The nanobody covered a surface of the target, a TLDc domain-containing protein from Ovalentaria, made up mainly of β-strands and their adjoining loops. Aromatic and aliphatic side chains lay there alongside polar and charged ones.

Target sequence: IILSHLLIASTNKLFFFQVFGAFCSDPFRVSKYCYGTGETFLFSFNPDFQQYRWSGENSYFVSGNWESLQIGGGGGGFALWLDADLYHGASFSCPTFHNAPLSTHEDFIVQDVEVWTVQN

Starting nanobody: QLQLVESGGGLVQPGGSLRLSCEASGFTSGYSMDAWYRQAPGKQRELVAFIMPFGGPLYADSVKGRFTISRDNAKNTVYLQMNSLRPEDTAIYYCAKLVLGGYGWLGAYWGKGTPVTVSS

Predicted starting complex, target first:
């Protein structure tokens, strides 16, 4: 059985709620190496729905350590980054997904995060 | 195939209450995020309230303490109880549902809107 994780983050900065996140093919974990598969994708709901699937350019889907969680990579950017306390986050475009930044501002304060384990 | 229908809007005096409903049809299974948005004439659409599948509700500061979002999964219906209404709450109110499927699928759905007018 393969368990997938859905991460949903929201922010309330500059009088706006923003909702965005990622579907990750693998459970989140601390690892020396990147993990995940091309089934990983990003989404944003601001207010129009946008989905960003794997571009095929690299395999830097998920990286987790004791200090942060990072989704996407390459080219000096990452699609979604959250600190260990799930309080600060950042979003940039990156080669893994050819995504637009998921948040209006590159840095944001997290209002809420939910992580779901999804079983298929 | 999933359709959302709002109801319960209308004309109400300041200080009054309304209960909006958003009934989903065609929804079979899965996790969903449910939200109410509103758009006043000449303004951008804004998030009013949302509820995660297993988390508590979140509210815009302008409605906190006056509005309550709730969900009845047996009826596939999401509610917005609006109390202590003010003229600035006048807007078209929309429900939205973000539905999570298997195989990395994610869909967003919007209702047609229900108008609310708060006026003497």

All structures and changes in binding came from a computational assessment of predicted interfaces, and none was measured. Residues are numbered sequentially along each chain, without an antibody scheme. Each step was compared with the reference, the best design up to that point.

## Step 1: Pro53→Phe

Binder Pro53, in CDR2, rested against target Trp116. Phenylalanine was predicted to leave binding essentially unchanged and was not retained. It kept the same partner, so the larger ring apparently added little.

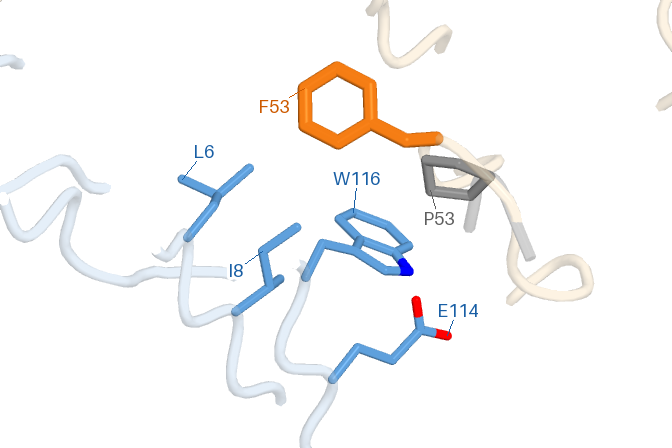
Pro53→Phe near target Ile8 and Trp116, with the old side chain gray, the new one orange and target residues blue. Only one of the repeated predictions is pictured each time, with dashes for its possible hydrogen bonds; some don't hold up in repeat predictions, and the text doesn't count them.

## Step 2: Met52→Tyr and Leu58→Gln

In CDR2, Met52 lay against target Glu114, and Leu58 against target Asp112. Substituting both was predicted to diminish binding, and the reference stood. No reliable pose emerged, leaving no contacts to interpret.

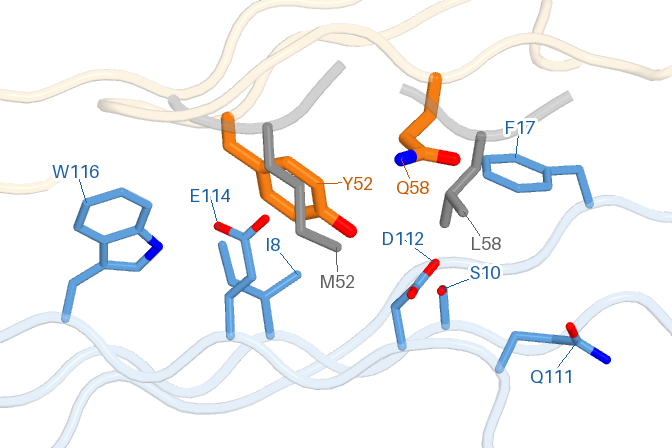
Met52→Tyr and Leu58→Gln near target Asp112 and Glu114.

## Step 3: Phe54→Gly

Phe54 of CDR2 only grazed target Glu114 and Trp116. Glycine was predicted to boost binding and entered the reference. Its backbone hydrogen-bonded to target Glu114, while binder Pro53 reached target Ile8. Shedding a little-used ring probably let the loop settle against the strand.

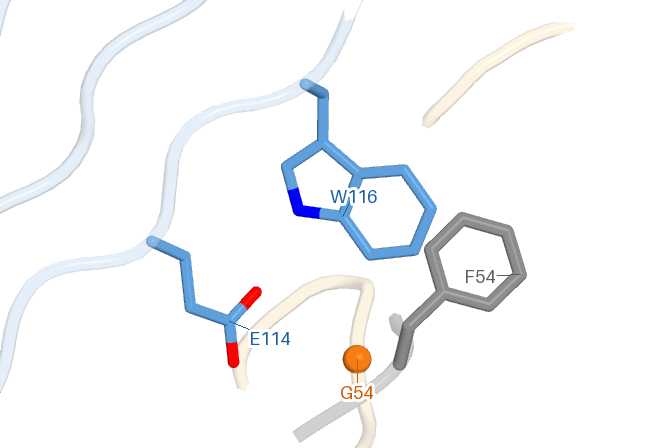
Phe54→Gly beside target Glu114 and Trp116.

## Step 4: Phe50→Asn

CDR2 residue Phe50 covered target Phe17, Val19 and Phe45. Asparagine, predicted to be harmful, was discarded. It merely brushed target Val19 and the pose shifted, suggesting that a small polar amide suited this hydrophobic patch poorly.

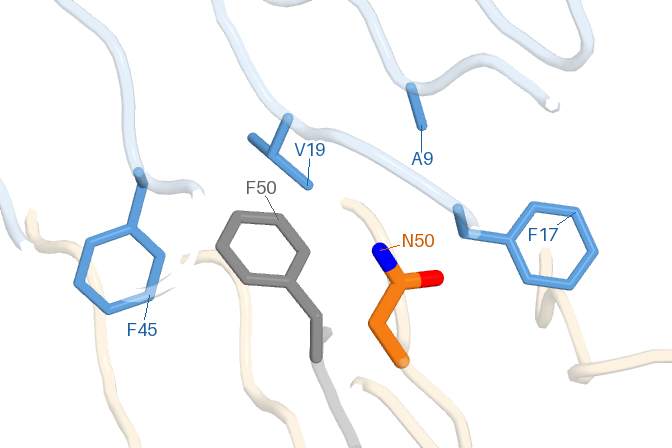
Phe50→Asn with target Phe17, Val19 and Phe45.

## Step 5: Tyr59→Trp

Tyr59, also in CDR2, made marginal contact with target Phe17. The substitution was predicted to diminish binding and was dropped. Tryptophan remained equally peripheral, and binder Tyr103 lost contact with target Asn120. The local contacts did not explain the result.

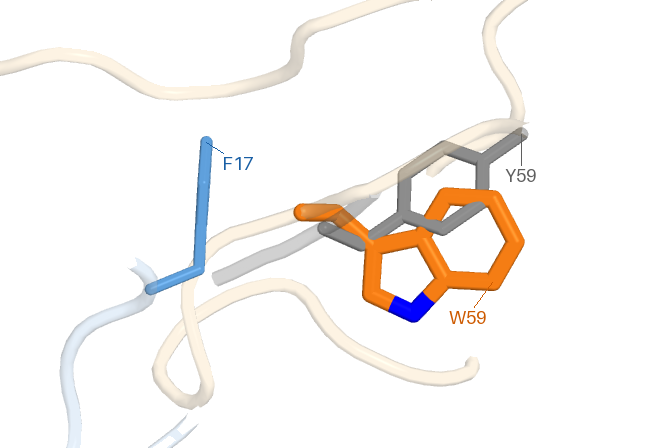
Tyr59→Trp beside target Phe17.

## Step 6: Gly104→Pro and Trp105→Glu

In CDR3, the Gly104 backbone hydrogen-bonded to target Gln51 and Arg53, while Trp105 skimmed both and target Phe41. The pair was predicted to be harmful and was rejected. Neither new residue held a steady contact, and the binder shifted. Proline restricts the backbone and lacks an amide hydrogen, which may have mattered, although its effect was not separated from glutamate's.

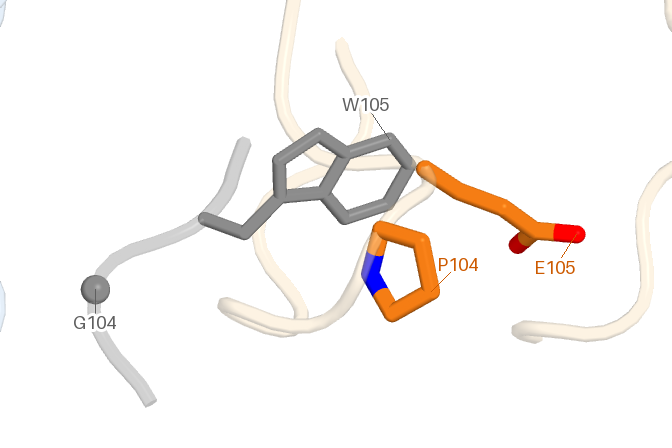
Gly104→Pro and Trp105→Glu, with the old binder overlaid on the new pose.

## Step 7: Met52→Phe

In the reference, CDR2 Met52 touched target Ile8 and Glu114. Phenylalanine was predicted to be helpful and was carried forward. It preserved both contacts and added target Asp112, probably because a flat, rigid ring covered more of the strand surface.

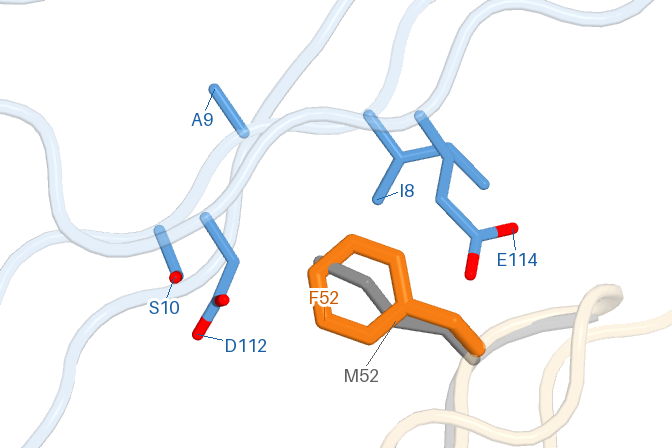
Met52→Phe with target Ile8, Asp112 and Glu114.

## Step 8: Leu58→Asn and Ala108→Pro

Leu58 in CDR2 now lay on target Phe17, and Ala108 in CDR3 on target Phe49. Together the substitutions were predicted to boost binding, and both joined the reference. Each kept its partner, and Asn58 added hydrogen bonds to target Ser10, Gln111 and Asp112. Binder Phe52 also reached target Ala9, Ser10 and Val113. The polar bonds, a stiffer CDR3, or both could account for the gain.

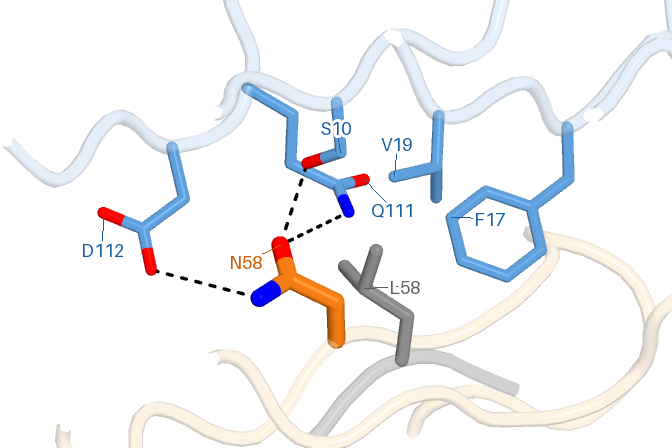
Leu58→Asn among target Ser10, Phe17, Gln111 and Asp112.

## Step 9: Phe50→Trp and Phe52→Trp

Within CDR2, Phe50 contacted target Ile8, Phe17, Val19 and Phe45, while Phe52 spanned target Ile8 to Ser10 and Asp112 to Glu114. Enlarging both rings was predicted to diminish binding, so the phenylalanines stayed. In a shifted pose, Trp50 kept only target Phe17, and Trp52 lay on target Ile8, Val19, Phe43 and Phe45. Two indoles were perhaps too bulky for the earlier arrangement.

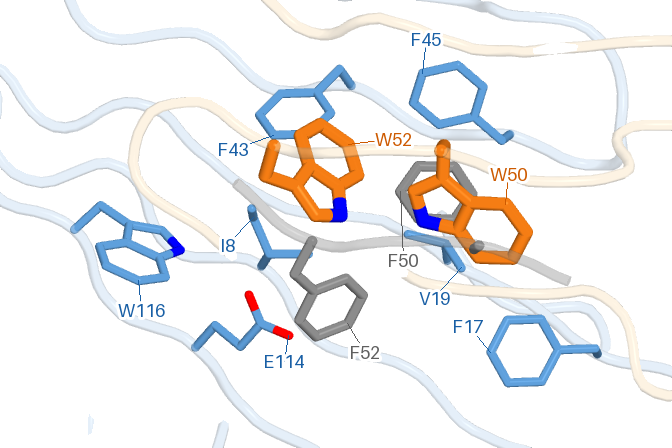
Phe50→Trp and Phe52→Trp with target Ile8, Phe17, Val19, Phe43 and Phe45.

## Step 10: Tyr31→Glu and Leu98→Ile

Tyr31 of CDR1 packed against target Trp116 and Val118 and hydrogen-bonded to the backbone of target Thr117. Leu98 of CDR3 touched target Phe45 and Phe49. The pair was predicted to be very harmful and was set aside. Ile98 retained both partners, whereas Glu31 had no stable contact, hinting that a charge fitted badly beside these nonpolar residues. Neither substitution was tested alone.

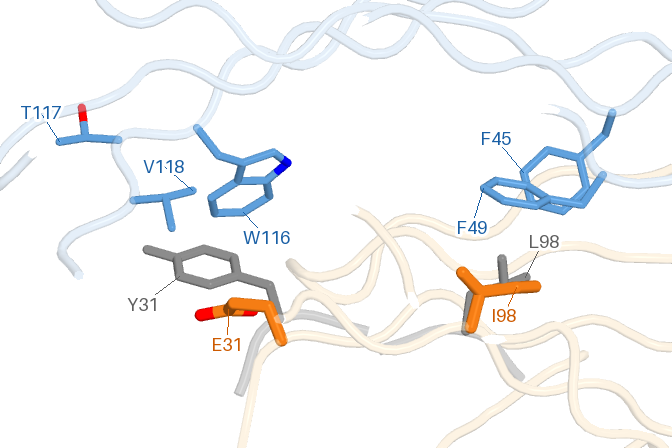
Tyr31→Glu and Leu98→Ile with target Phe45, Phe49, Trp116 and Val118.

## Step 11: Tyr31→Arg and Pro53→Leu

Binder Tyr31 still engaged target Trp116 to Val118, and CDR2 Pro53 bridged target Ile8 and Trp116. These substitutions were predicted to diminish binding sharply, and neither was kept. Arg31 touched target Val118 and hydrogen-bonded to the target's Gln119 backbone, while Leu53 held only target Trp116. Binder Met33 and Phe50 also lost target Ile8, so poorer packing was a plausible cause.

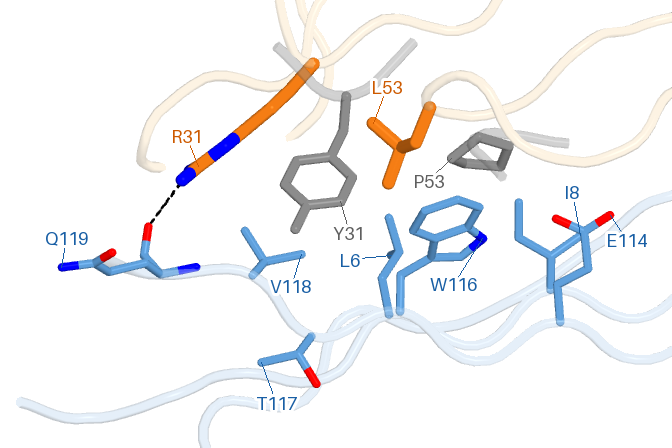
Tyr31→Arg and Pro53→Leu near target Ile8, Trp116, Val118 and Gln119.

## Step 12: Tyr31→Ile and Phe50→Trp

Binder Tyr31 lay along target Trp116 to Val118, and binder Phe50 over target Ile8, Phe17, Val19 and Phe45. Predicted to be harmful, the combination left the reference unchanged. Ile31 kept only target Val118, and Trp50 only target Phe17 and Val19. Binder Phe52 lost contacts too, possibly displaced by the neighbouring indole.

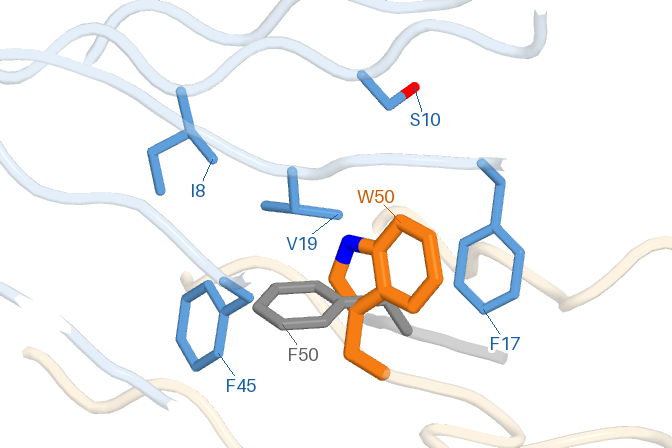
Phe50→Trp with target Ile8, Phe17, Val19 and Phe45.

## Step 13: Tyr31→Ile and Gly56→Thr

The same substitution of Tyr31, beside target Trp116 to Val118, was paired with one at CDR2 Gly56, whose backbone hydrogen-bonded to target Glu114. This design was predicted to boost binding and became the reference. Thr56 kept the backbone bond, added another hydrogen bond to target Glu114, and packed against it and target Asp112. Ile31 only grazed target Leu6, Trp116 and Val118. Threonine, with its hydroxyl and methyl groups, seemed the likelier contributor, though its effect was not isolated.

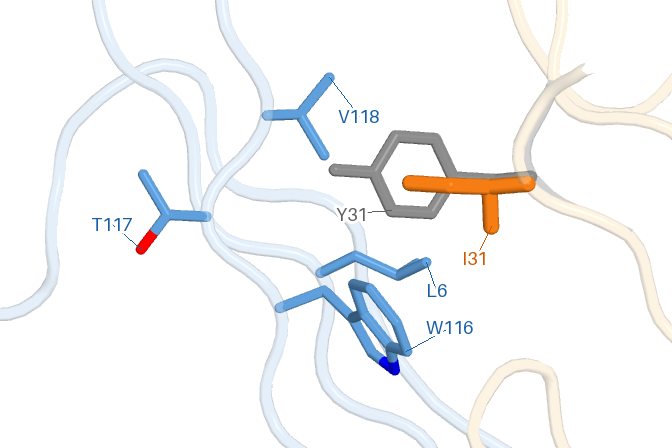
Tyr31→Ile near target Leu6, Trp116 and Val118.

## Step 14: Gly104→Pro and Trp105→Glu

This CDR3 pair returned in a different setting. Gly104 now only skimmed target Phe41, Gln51 and Arg53, while Trp105 nestled against target Leu6, Phe41, Phe43 and Phe49, its backbone hydrogen-bonded to target Gln51. The substitutions were predicted to diminish binding greatly and were rejected. Neither new residue made lasting contact. The penalty probably exceeded that of step 6 because the tryptophan had more packing to lose.

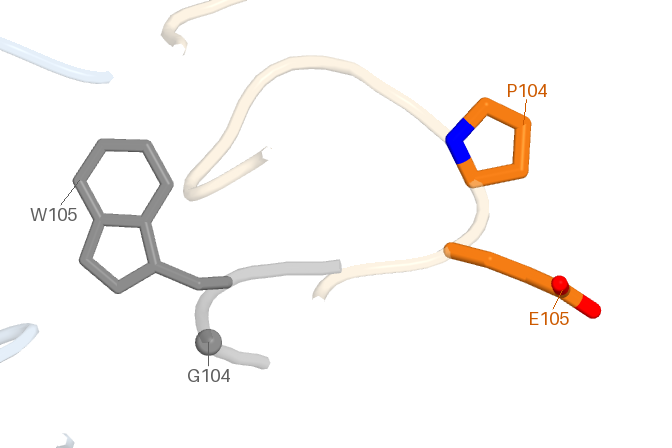
Gly104→Pro and Trp105→Glu, with the previous binder superimposed on the new pose.

## Step 15: Leu98→Phe and Gly104→Pro

In CDR3, Leu98 sat on target Phe45 and Phe49, and Gly104 lightly touched target Phe41, Gln51 and Arg53. The pair was predicted to be severely harmful and was not adopted. Phe98 kept both partners, but Pro104 had no steady contact, and binder Thr56 lost its packing and backbone bond with target Glu114. Proline may have distorted the loop even with Trp105 present, though the larger Phe98 could also have contributed.

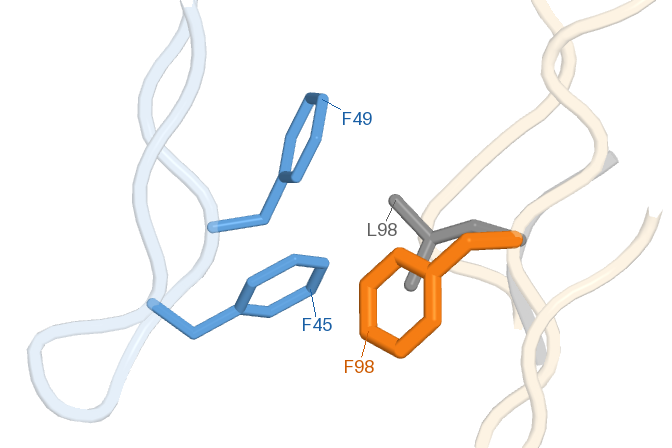
Leu98→Phe beside target Phe45 and Phe49.

## Step 16: Leu98→Phe and Trp105→Glu

Binder Leu98 contacted target Phe45 and Phe49, while binder Trp105 occupied the adjoining patch around target Phe41 and Phe43. Replacing both was predicted to diminish binding, and the reference held. Phe98 again kept its partners, but Glu105 only brushed target Phe41, Gln51 and Arg53. The salt bridge from binder Arg45 to target Asp48 also disappeared. A carboxylate presumably could not replace the indole's hydrophobic packing, although the two effects were not separated.

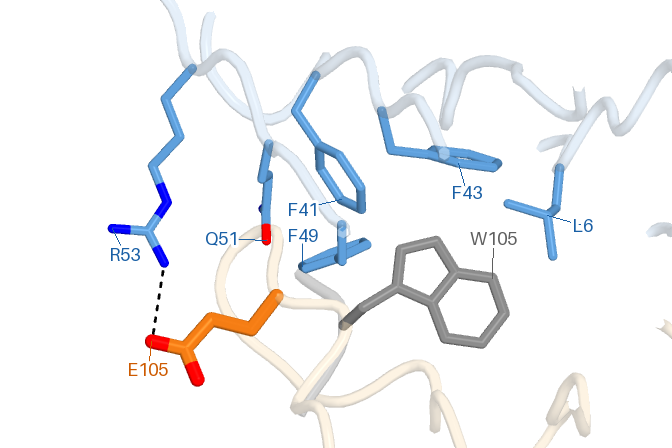
Trp105→Glu with target Leu6, Phe41, Phe43, Phe49 and Gln51.

## Step 17: Phe50→Leu

Phe50 of CDR2 now rested on target Val19 and Phe45. Leucine was predicted to be harmless but offered no advantage, so phenylalanine remained. Leu50 touched both residues and target Phe17, suggesting that the position needed moderate hydrophobic bulk more than aromaticity.

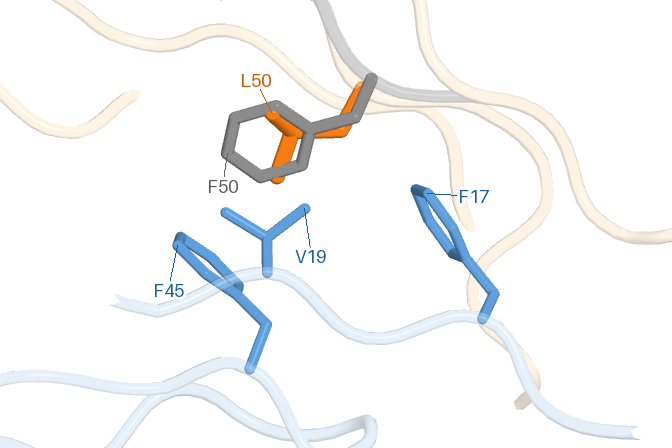
Phe50→Leu with target Phe17, Val19 and Phe45.

## The resulting interface

The best design was that of step 13, carrying Tyr31→Ile, Met52→Phe, Phe54→Gly, Gly56→Thr, Leu58→Asn and Ala108→Pro. It was predicted to bind far better than the starting nanobody, with a confidently modelled interface.

Final nanobody: QLQLVESGGGLVQPGGSLRLSCEASGFTSGISMDAWYRQAPGKQRELVAFIFPGGTPNYADSVKGRFTISRDNAKNTVYLQMNSLRPEDTAIYYCAKLVLGGYGWLGPYWGKGTPVTVSS

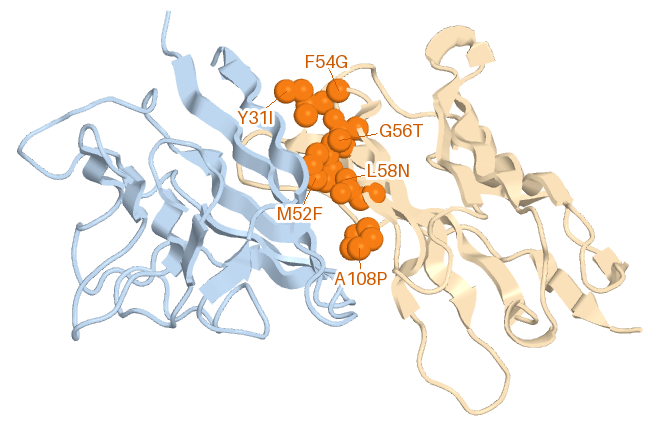
The whole final complex, with the target pale blue, the binder pale orange and side chains that differ from the start as orange spheres.

The predictions favored a CDR2 fitted closely to the target strand from Asp112 to Glu114. On the binder, this meant phenylalanine at 52 and glycine at 54, each supported by a single substitution, and small hydrogen-bonding residues at 56 and 58, supported only in pairs. Binder position 50 suited a medium-sized hydrophobic residue, phenylalanine or leucine, over target Val19 and Phe45.

In CDR3, the favored design covered the target's cluster of Phe41, Phe43, Phe45 and Phe49 with binder Leu98, Trp105 and Pro108, and kept glycine at 104. Binder Met33 added packing on that cluster, and framework Arg45 paired with target Asp48.

The predictions disfavored asparagine at binder position 50 and tryptophan at 59. With the caution due to paired substitutions, they also argued against tryptophan at 50 or 52, Tyr52 combined with Gln58, a charge at 31, proline at 104 and glutamate at 105.